The target, an ArsR family transcriptional regulator: MTTALHATVEAQACCAPLVAAPISPPDAEALARTLKALADPTRLRLLSLVAAHEGGEACVCDLTDPVGLSQPTVSHHLKVLVDAGLLTRDKRGVWAYYALVPGALDSVAAVLATRLRG

The starting nanobody (numbered sequentially, like the target): QVQLVESGGGLVQAGGSLRLSCAASGRAFLLLIYGWFRQAQGKEREFVATISTLDGSTYYTNSVKGRFTISRDDATNTVYLQMNSLKPEDTAIYYCAAEYYSRSGLSPDPSKYLYWGQGTQVTVSS

Structure prediction before any mutation:
Amino acid sequence: MTTALHATVEAQACCAPLVAAPISPPDAEALARTLKALADPTRLRLLSLVAAHEGGEACVCDLTDPVGLSQPTVSHHLKVLVDAGLLTRDKRGVWAYYALVPGALDSVAAVLATRLRG
Amino acid sequence: QVQLVESGGGLVQAGGSLRLSCAASGRAFLLLIYGWFRQAQGKEREFVATISTLDGSTYYTNSVKGRFTISRDDATNTVYLQMNSLKPEDTAIYYCAAEYYSRSGLSPDPSKYLYWGQGTQVTVSS
Repeated sequence: MTTALHATVEAQACCAPLVAAPISPPDAEALARTLKALADPTRLRLLSLVAAHEGGEACVCDLTDPVGLSQPTVSHHLKVLVDAGLLTRDKRGVWAYYALVPGALDSVAAVLATRLRG
Repeated sequence: QVQLVESGGGLVQAGGSLRLSCAASGRAFLLLIYGWFRQAQGKEREFVATISTLDGSTYYTNSVKGRFTISRDDATNTVYLQMNSLKPEDTAIYYCAAEYYSRSGLSPDPSKYLYWGQGTQVTVSS
């Protein structure tokens, strides 16, 4: 009398389980909008120039010559950064002043370094 | 374009519990620090609790330690304040506040918070 134990191959799982919660679709969309605002050499230079001014703010009148662009073009780039939540705009008389939103860039860096690391 | 909306306030007897919710909408994803503040009638707004949604670290004012718990649900981008063992002195308008990441860590200072909700009333009867 022979008793044979036949190992049954279980159905193979096609997907490995996640080890952490992935970024959600709405969070990915929000992050992508911010990253798109940053993905431009002129806008990176404008952010750096604003940060380099005393107090972390600059008048639009001080930003055109360093980047070598017309005021309407610089104002467009600044609006993209304001709409992305990276700068604030404050009109003082006839001039607009732009300042870094405190911590906004730090949040972008922290998310990339922690939530999107492998 | 960020809105914070509190809910869950109400009237409760001393010793009871309430859970406050703070729902963040708009461009709130990068607001990584949330806090609860409260203001009793005739008093200054005071700090209650704060949380970093990045790493889950928390900080509480001494009078609520062990009774209140701040937490976050990542799936719904909602921050909670679980309030247990409520006392009449906990009666106040409770405000949710948010700010971006700070390298200096969590802060009880209300001036560090950029966005504020409209508040929800909590009344604890004796």

The site centered on the target's helical stretch from Ala104 to Arg115, with the preceding loop and the patches around Asp27, Thr34 and Ala84. From the nanobody's CDR1, Phe29, Leu30 and Leu32 lay against that stretch, while Arg27 reached target Asp83. CDR2 met the far end, at target Thr114 and Arg115. From CDR3, Tyr100 covered the loop and Tyr101 rested on the helix.

All structures here were computed, so every effect on binding is a prediction rather than a measurement. Each mutant was built on the baseline, meaning the best design up to that point, and compared with it.

Y101R/L114Y likely made the nanobody a looser binder. In CDR3, Tyr101 had packed against target Asp106, Ser107 and Ala110, with a backbone hydrogen bond to Ser107, while binder Leu114 only grazed the target's loop. Arginine could in principle pair with that aspartate but lacks the ring's broad face. No reliable pose emerged to test the idea.

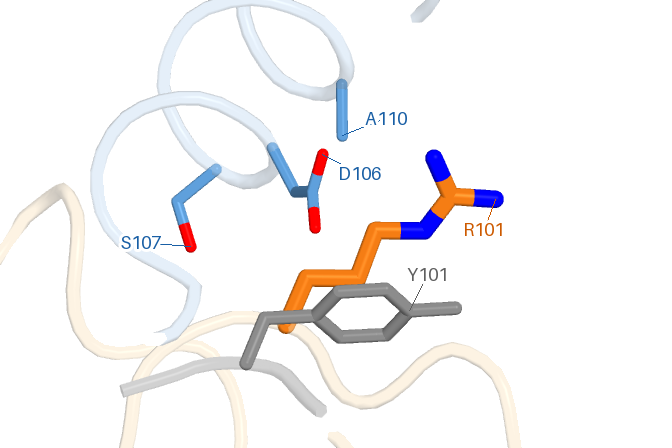
Y101R beside target Asp106, Ser107 and Ala110, with the old side chain gray, the new one orange and target residues blue. In every panel, a dashed line is a polar contact in that particular model; a bond that most other predictions lack is treated as absent in the text.

For L30F/D109P, the binding outlook was likely negative. Binder Leu30 had nestled among target Thr34, Ser107 and Val108, where a rigid phenyl ring may not fit. Binder Asp109 had no lasting contact, though proline could have reshaped CDR3. The modeled pose was too uncertain to separate these effects.

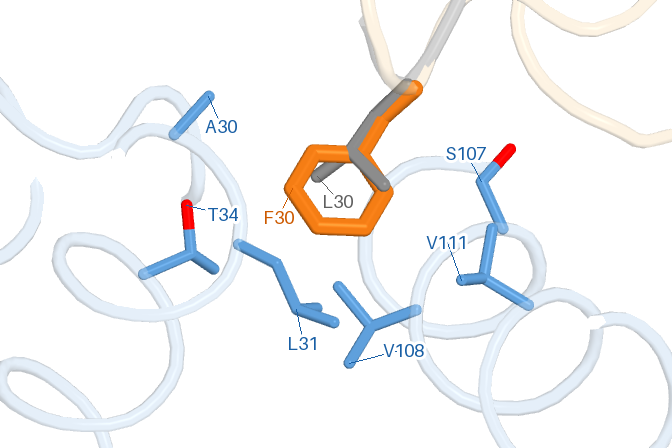
L30F among target Thr34, Ser107 and Val108.

As far as predicted binding went, L32D/L114V was highly detrimental, and the complex could not be modeled with confidence. Binder Leu32 had leaned on target Ser107 and Val111. A carboxylate there would probably shed water with little in return, a more obvious cost than shrinking the peripheral leucine in CDR3.

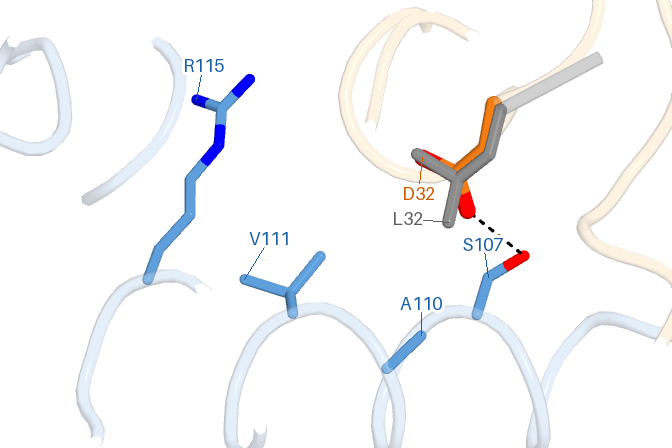
L32D near target Ser107 and Val111.

L32P/Y100H likely loosened binding, again without a dependable pose. Proline at binder position 32 removed a backbone NH and restricted the chain. Histidine offered a smaller, more polar ring where binder Tyr100 had covered target Val101, Gly103 and Ala104. Either could have mattered.

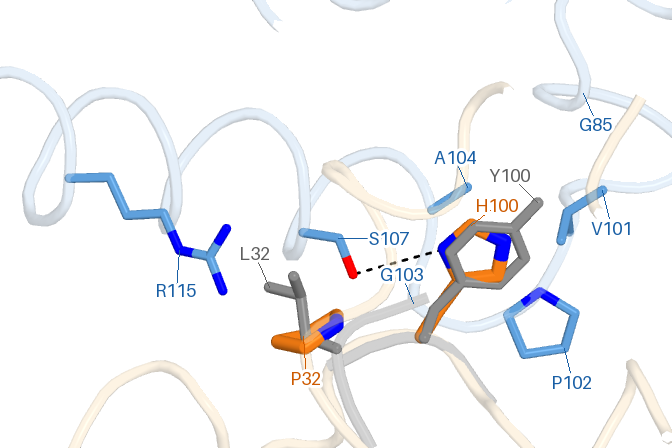
L32P/Y100H with target Val101, Gly103, Ala104 and Ser107.

The binding outlook for F29Y/L32I was likely neutral. Binder Tyr29 kept the old ring's packing on target Asp27 and Leu31 but lost Val111, and binder Ile32 merely brushed target Ser107 and Val111. Close packing from position 32 was apparently dispensable. The starting design remained the baseline.

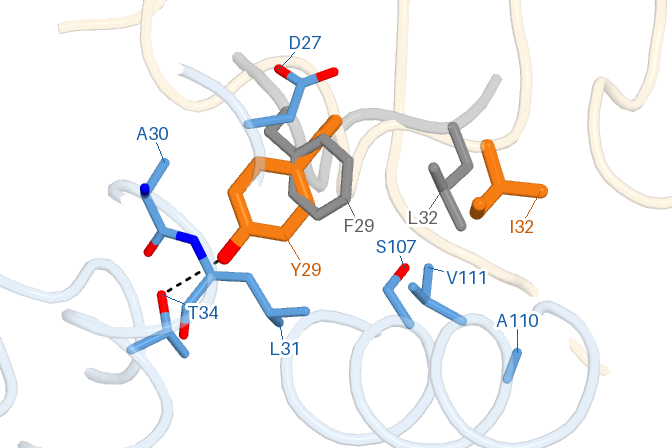
F29Y/L32I with target Asp27, Leu31, Ser107 and Val111.

F29D/L54F was predicted to be very detrimental to binding. It put a negative charge where binder Phe29 had touched target Asp27, inviting repulsion. It also enlarged Leu54 in CDR2, which had fitted against target Ala110 and Thr114. With no trustworthy pose, both explanations stayed tentative.

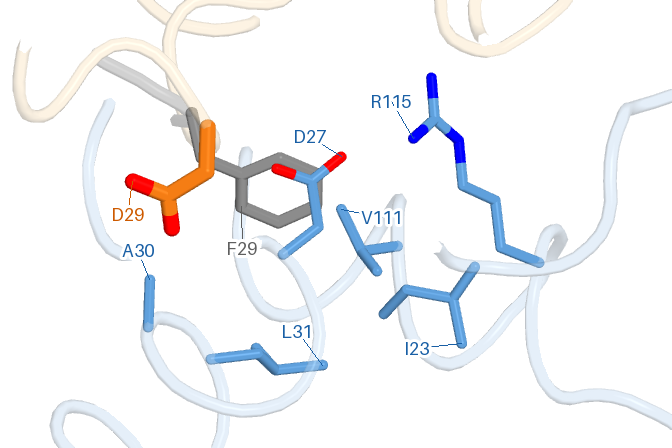
F29D near target Asp27, Leu31 and Val111.

L32R/Y101F likely weakened the nanobody's hold, and its placement was unclear. Binder Arg32 brought a long, charged chain to a spot facing target Val111. Binder Phe101 lacked only the hydroxyl, and the tyrosine's hydrogen bond had come from its backbone, so I would suspect the arginine first, although neither was tried alone.

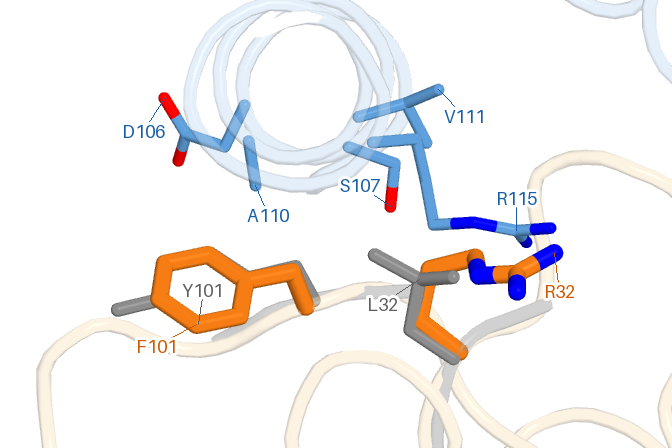
L32R/Y101F with target Asp106, Ser107, Ala110 and Val111.

For F29Q/L114R/Y115L, the binding outlook was likely positive. Binder Gln29 traded the ring's packing for a hydrogen bond to the backbone of target Ala84. Binder Arg114 packed on target Pro102 and hydrogen-bonded to its backbone, where leucine had hardly reached. Binder Leu115, like the tyrosine before it, made no steady contact.

Elsewhere, binder Leu30 picked up target Ala104, binder Leu54 picked up target Val111, and framework Arg72 formed a salt bridge with target Asp27, while binder Arg103 lost its bridge to target Asp106. Long polar side chains reaching the target's backbone plausibly helped, but the credit belonged to the set. All three mutations entered the baseline.

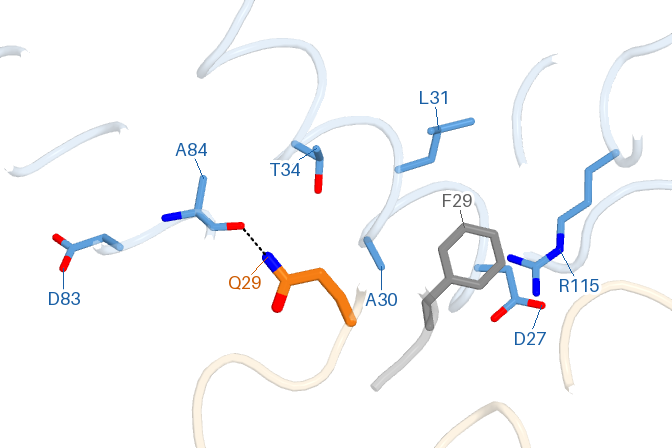
F29Q with target Asp27, Leu31 and Ala84.

In terms of expected binding, L32W/T53N/Y101R was strongly detrimental. Tryptophan added considerable bulk at binder position 32, and arginine again displaced the ring at 101. Asparagine replaced CDR2's Thr53, whose backbone had hydrogen-bonded to target Arg115. No convincing pose showed which change hurt most.

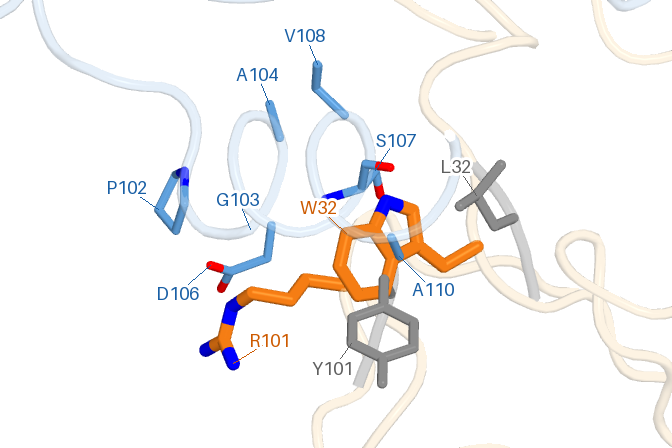
L32W/Y101R, laid onto the earlier design's pose, near target Asp106, Ser107 and Ala110.

Q29Y/Y100W likely made the nanobody a much looser binder. Binder Tyr29 packed on target Asp27 and Val111 and hydrogen-bonded to target Arg115, but the bond to target Ala84 was gone, and binder Leu30 lost target Ala104. Binder Trp100 covered the same residues as tyrosine had. Tyr29 had earlier looked comparable to phenylalanine, so the cost may have come from losing glutamine or from adding tryptophan's bulk. The contacts did not readily explain so large a drop.

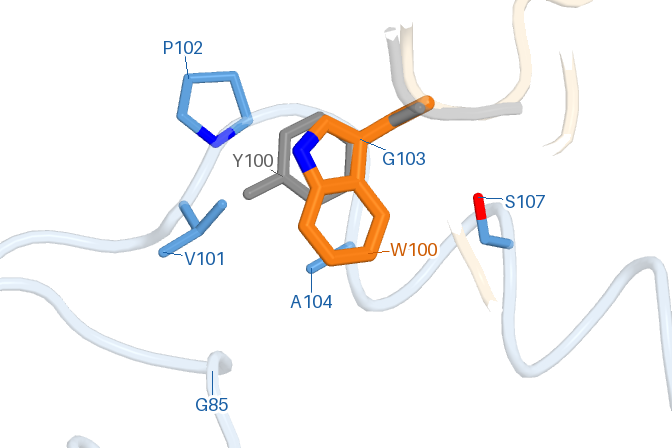
Y100W against target Val101, Gly103 and Ala104.

The binding outlook for L32Y/Y101K was likely very negative, and the model failed to settle on a pose. A large ring may have crowded binder position 32. Lysine at 101, despite having target Asp106 nearby, probably could not reproduce tyrosine's flat packing on the helix.

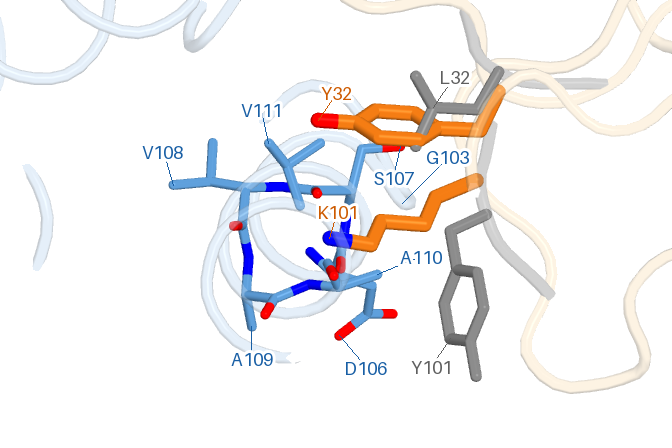
L32Y/Y101K, laid onto the earlier design's pose, near target Asp106, Ser107, Ala110 and Val111.

As far as modeled binding went, T53E/L54P was severely detrimental. Glutamate might seem a natural partner for target Arg115, but binder Thr53 had engaged it through the backbone. A proline next door could have distorted that backbone, and it removed the leucine that packed on target Ala110, Val111 and Thr114. No credible pose was available to confirm this.

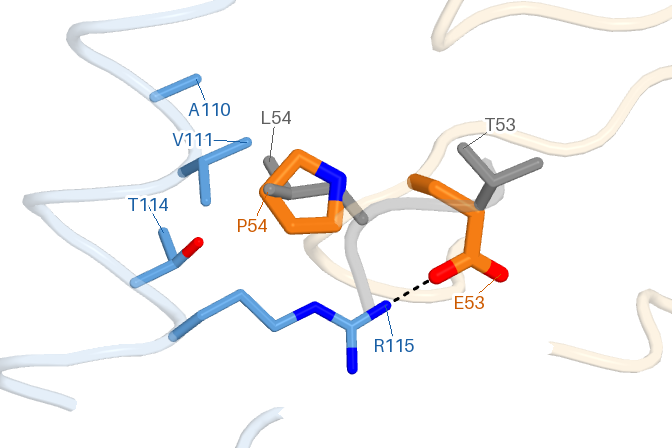
T53E/L54P with target Ala110, Val111, Thr114 and Arg115.

R27P/L32V likely made the nanobody a tighter binder. Binder Pro27 gave up arginine's salt bridge and hydrogen bond to target Asp83 and packed on target Gly85 instead. Binder Val32 touched the helix only lightly. Meanwhile, binder Gln29 gained a hydrogen bond to target Thr34, binder Leu30 packed on that same threonine, and binder Thr53 added a side-chain hydrogen bond to target Arg115. Perhaps a stiffer CDR1 and a smaller residue at 32 let their neighbors seat better. Both mutations were carried forward.

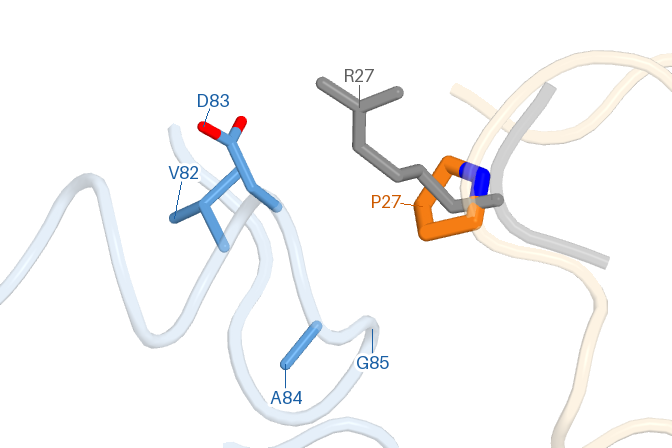
R27P beside target Asp83, Ala84 and Gly85.

For L30F/Y101S/S107E, the binding outlook was likely strongly negative, with no well-defined pose. The mutant enlarged binder Leu30 and stripped the ring from binder Tyr101, altering both residues whose backbones bonded to target Ser107. The nanobody's own Ser107 had no persistent contact, so the glutamate's role was unclear.

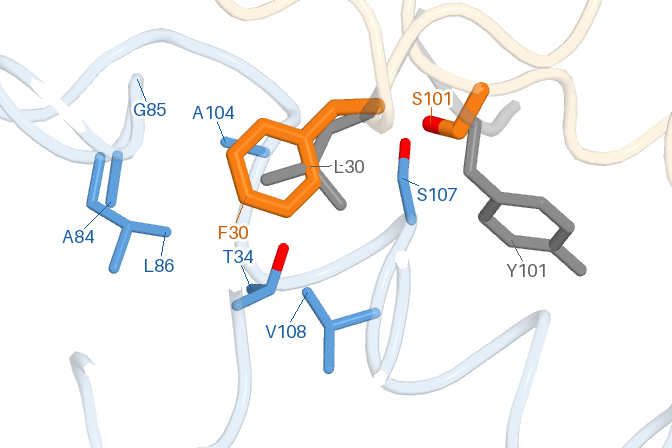
L30F/Y101S with target Thr34, Ala104, Ser107 and Val108.

L30P/Y101W/R114P was expected to harm binding badly, and its docking was uncertain. Proline at binder position 30 removed leucine's reach and could have disturbed the backbone bond to target Ser107. Tryptophan may have been too large at 101, and proline at 114 could not supply arginine's side-chain bond to target Pro102.

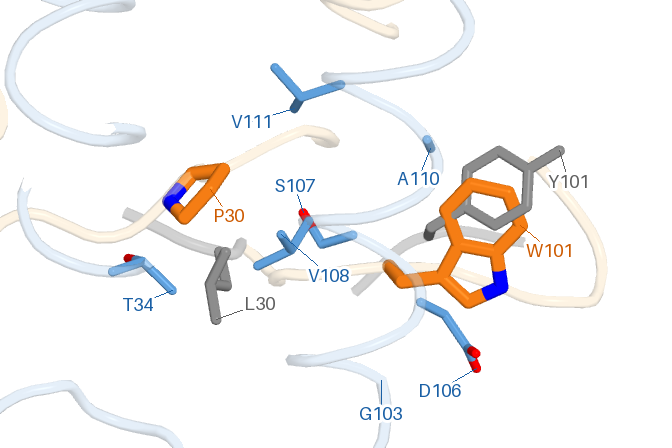
L30P/Y101W with target Thr34, Asp106, Ser107 and Ala110.

P27R/Q29F/R114Q likely loosened binding a great deal. Binder Arg27 recovered its hydrogen bond to target Asp83 but sat near the like charge of target Arg33. Binder Phe29 packed on target Asp27, Ala30, Leu31 and Val111 at the expense of glutamine's hydrogen bonds, and binder Gln114 scarcely reached target Pro102. Binder Leu30 also lost target Thr34, and binder Thr53 lost its bonds to target Arg115. Extra hydrophobic packing apparently could not replace that polar network.

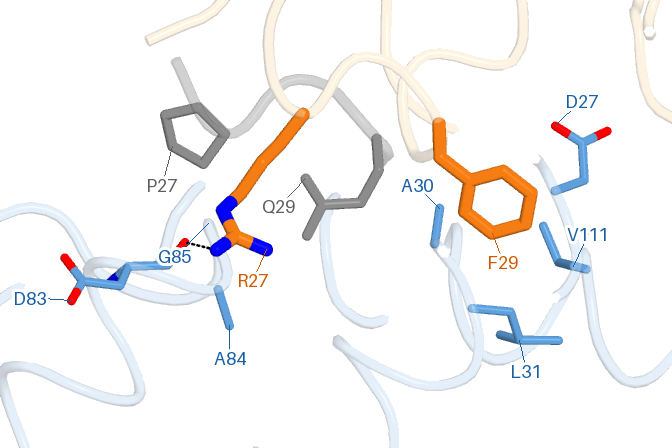
P27R/Q29F with target Asp27, Leu31, Asp83 and Ala84.

The best design overall carried R27P/F29Q/L32V/L114R/Y115L. It was predicted to bind far better than the start, with a moderately confident modeled interface.

Its sequence: QVQLVESGGGLVQAGGSLRLSCAASGPAQLLVIYGWFRQAQGKEREFVATISTLDGSTYYTNSVKGRFTISRDDATNTVYLQMNSLKPEDTAIYYCAAEYYSRSGLSPDPSKYRLWGQGTQVTVSS

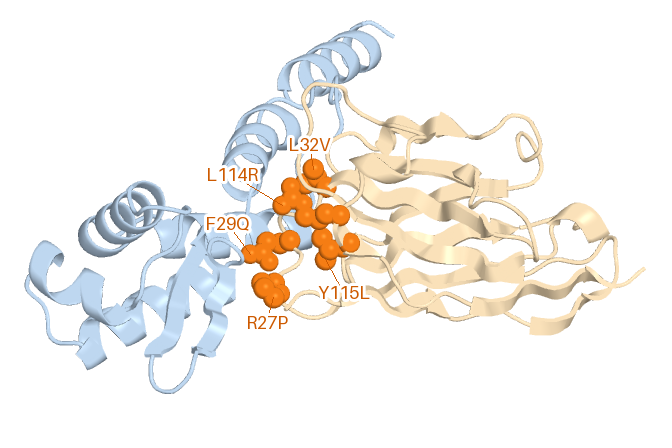
The final complex, with the target pale blue, the nanobody pale orange and side chains that differ from the start as orange spheres.

No mutation was tested alone, so the preferences for this target are inferred from combinations. At the core, the predictions favored keeping binder Leu30 and Tyr101 around target Ser107, Tyr100 over the preceding loop, and Thr53 and Leu54 at the helix's far end. Every mutant that altered one of these fared worse. Around that core, they favored proline at binder position 27, glutamine at 29 to hydrogen-bond with target Thr34 and Ala84, and arginine at 114 to reach the backbone of target Pro102. Position 32 seemed to want a modest aliphatic side chain such as valine.

The predictions argued against charges, aromatic rings or proline at binder position 32, aspartate or a return to a ring at 29, and extra bulk or proline at 30 and 54. They also discouraged trading Tyr101 for a positive charge, even with target Asp106 close by.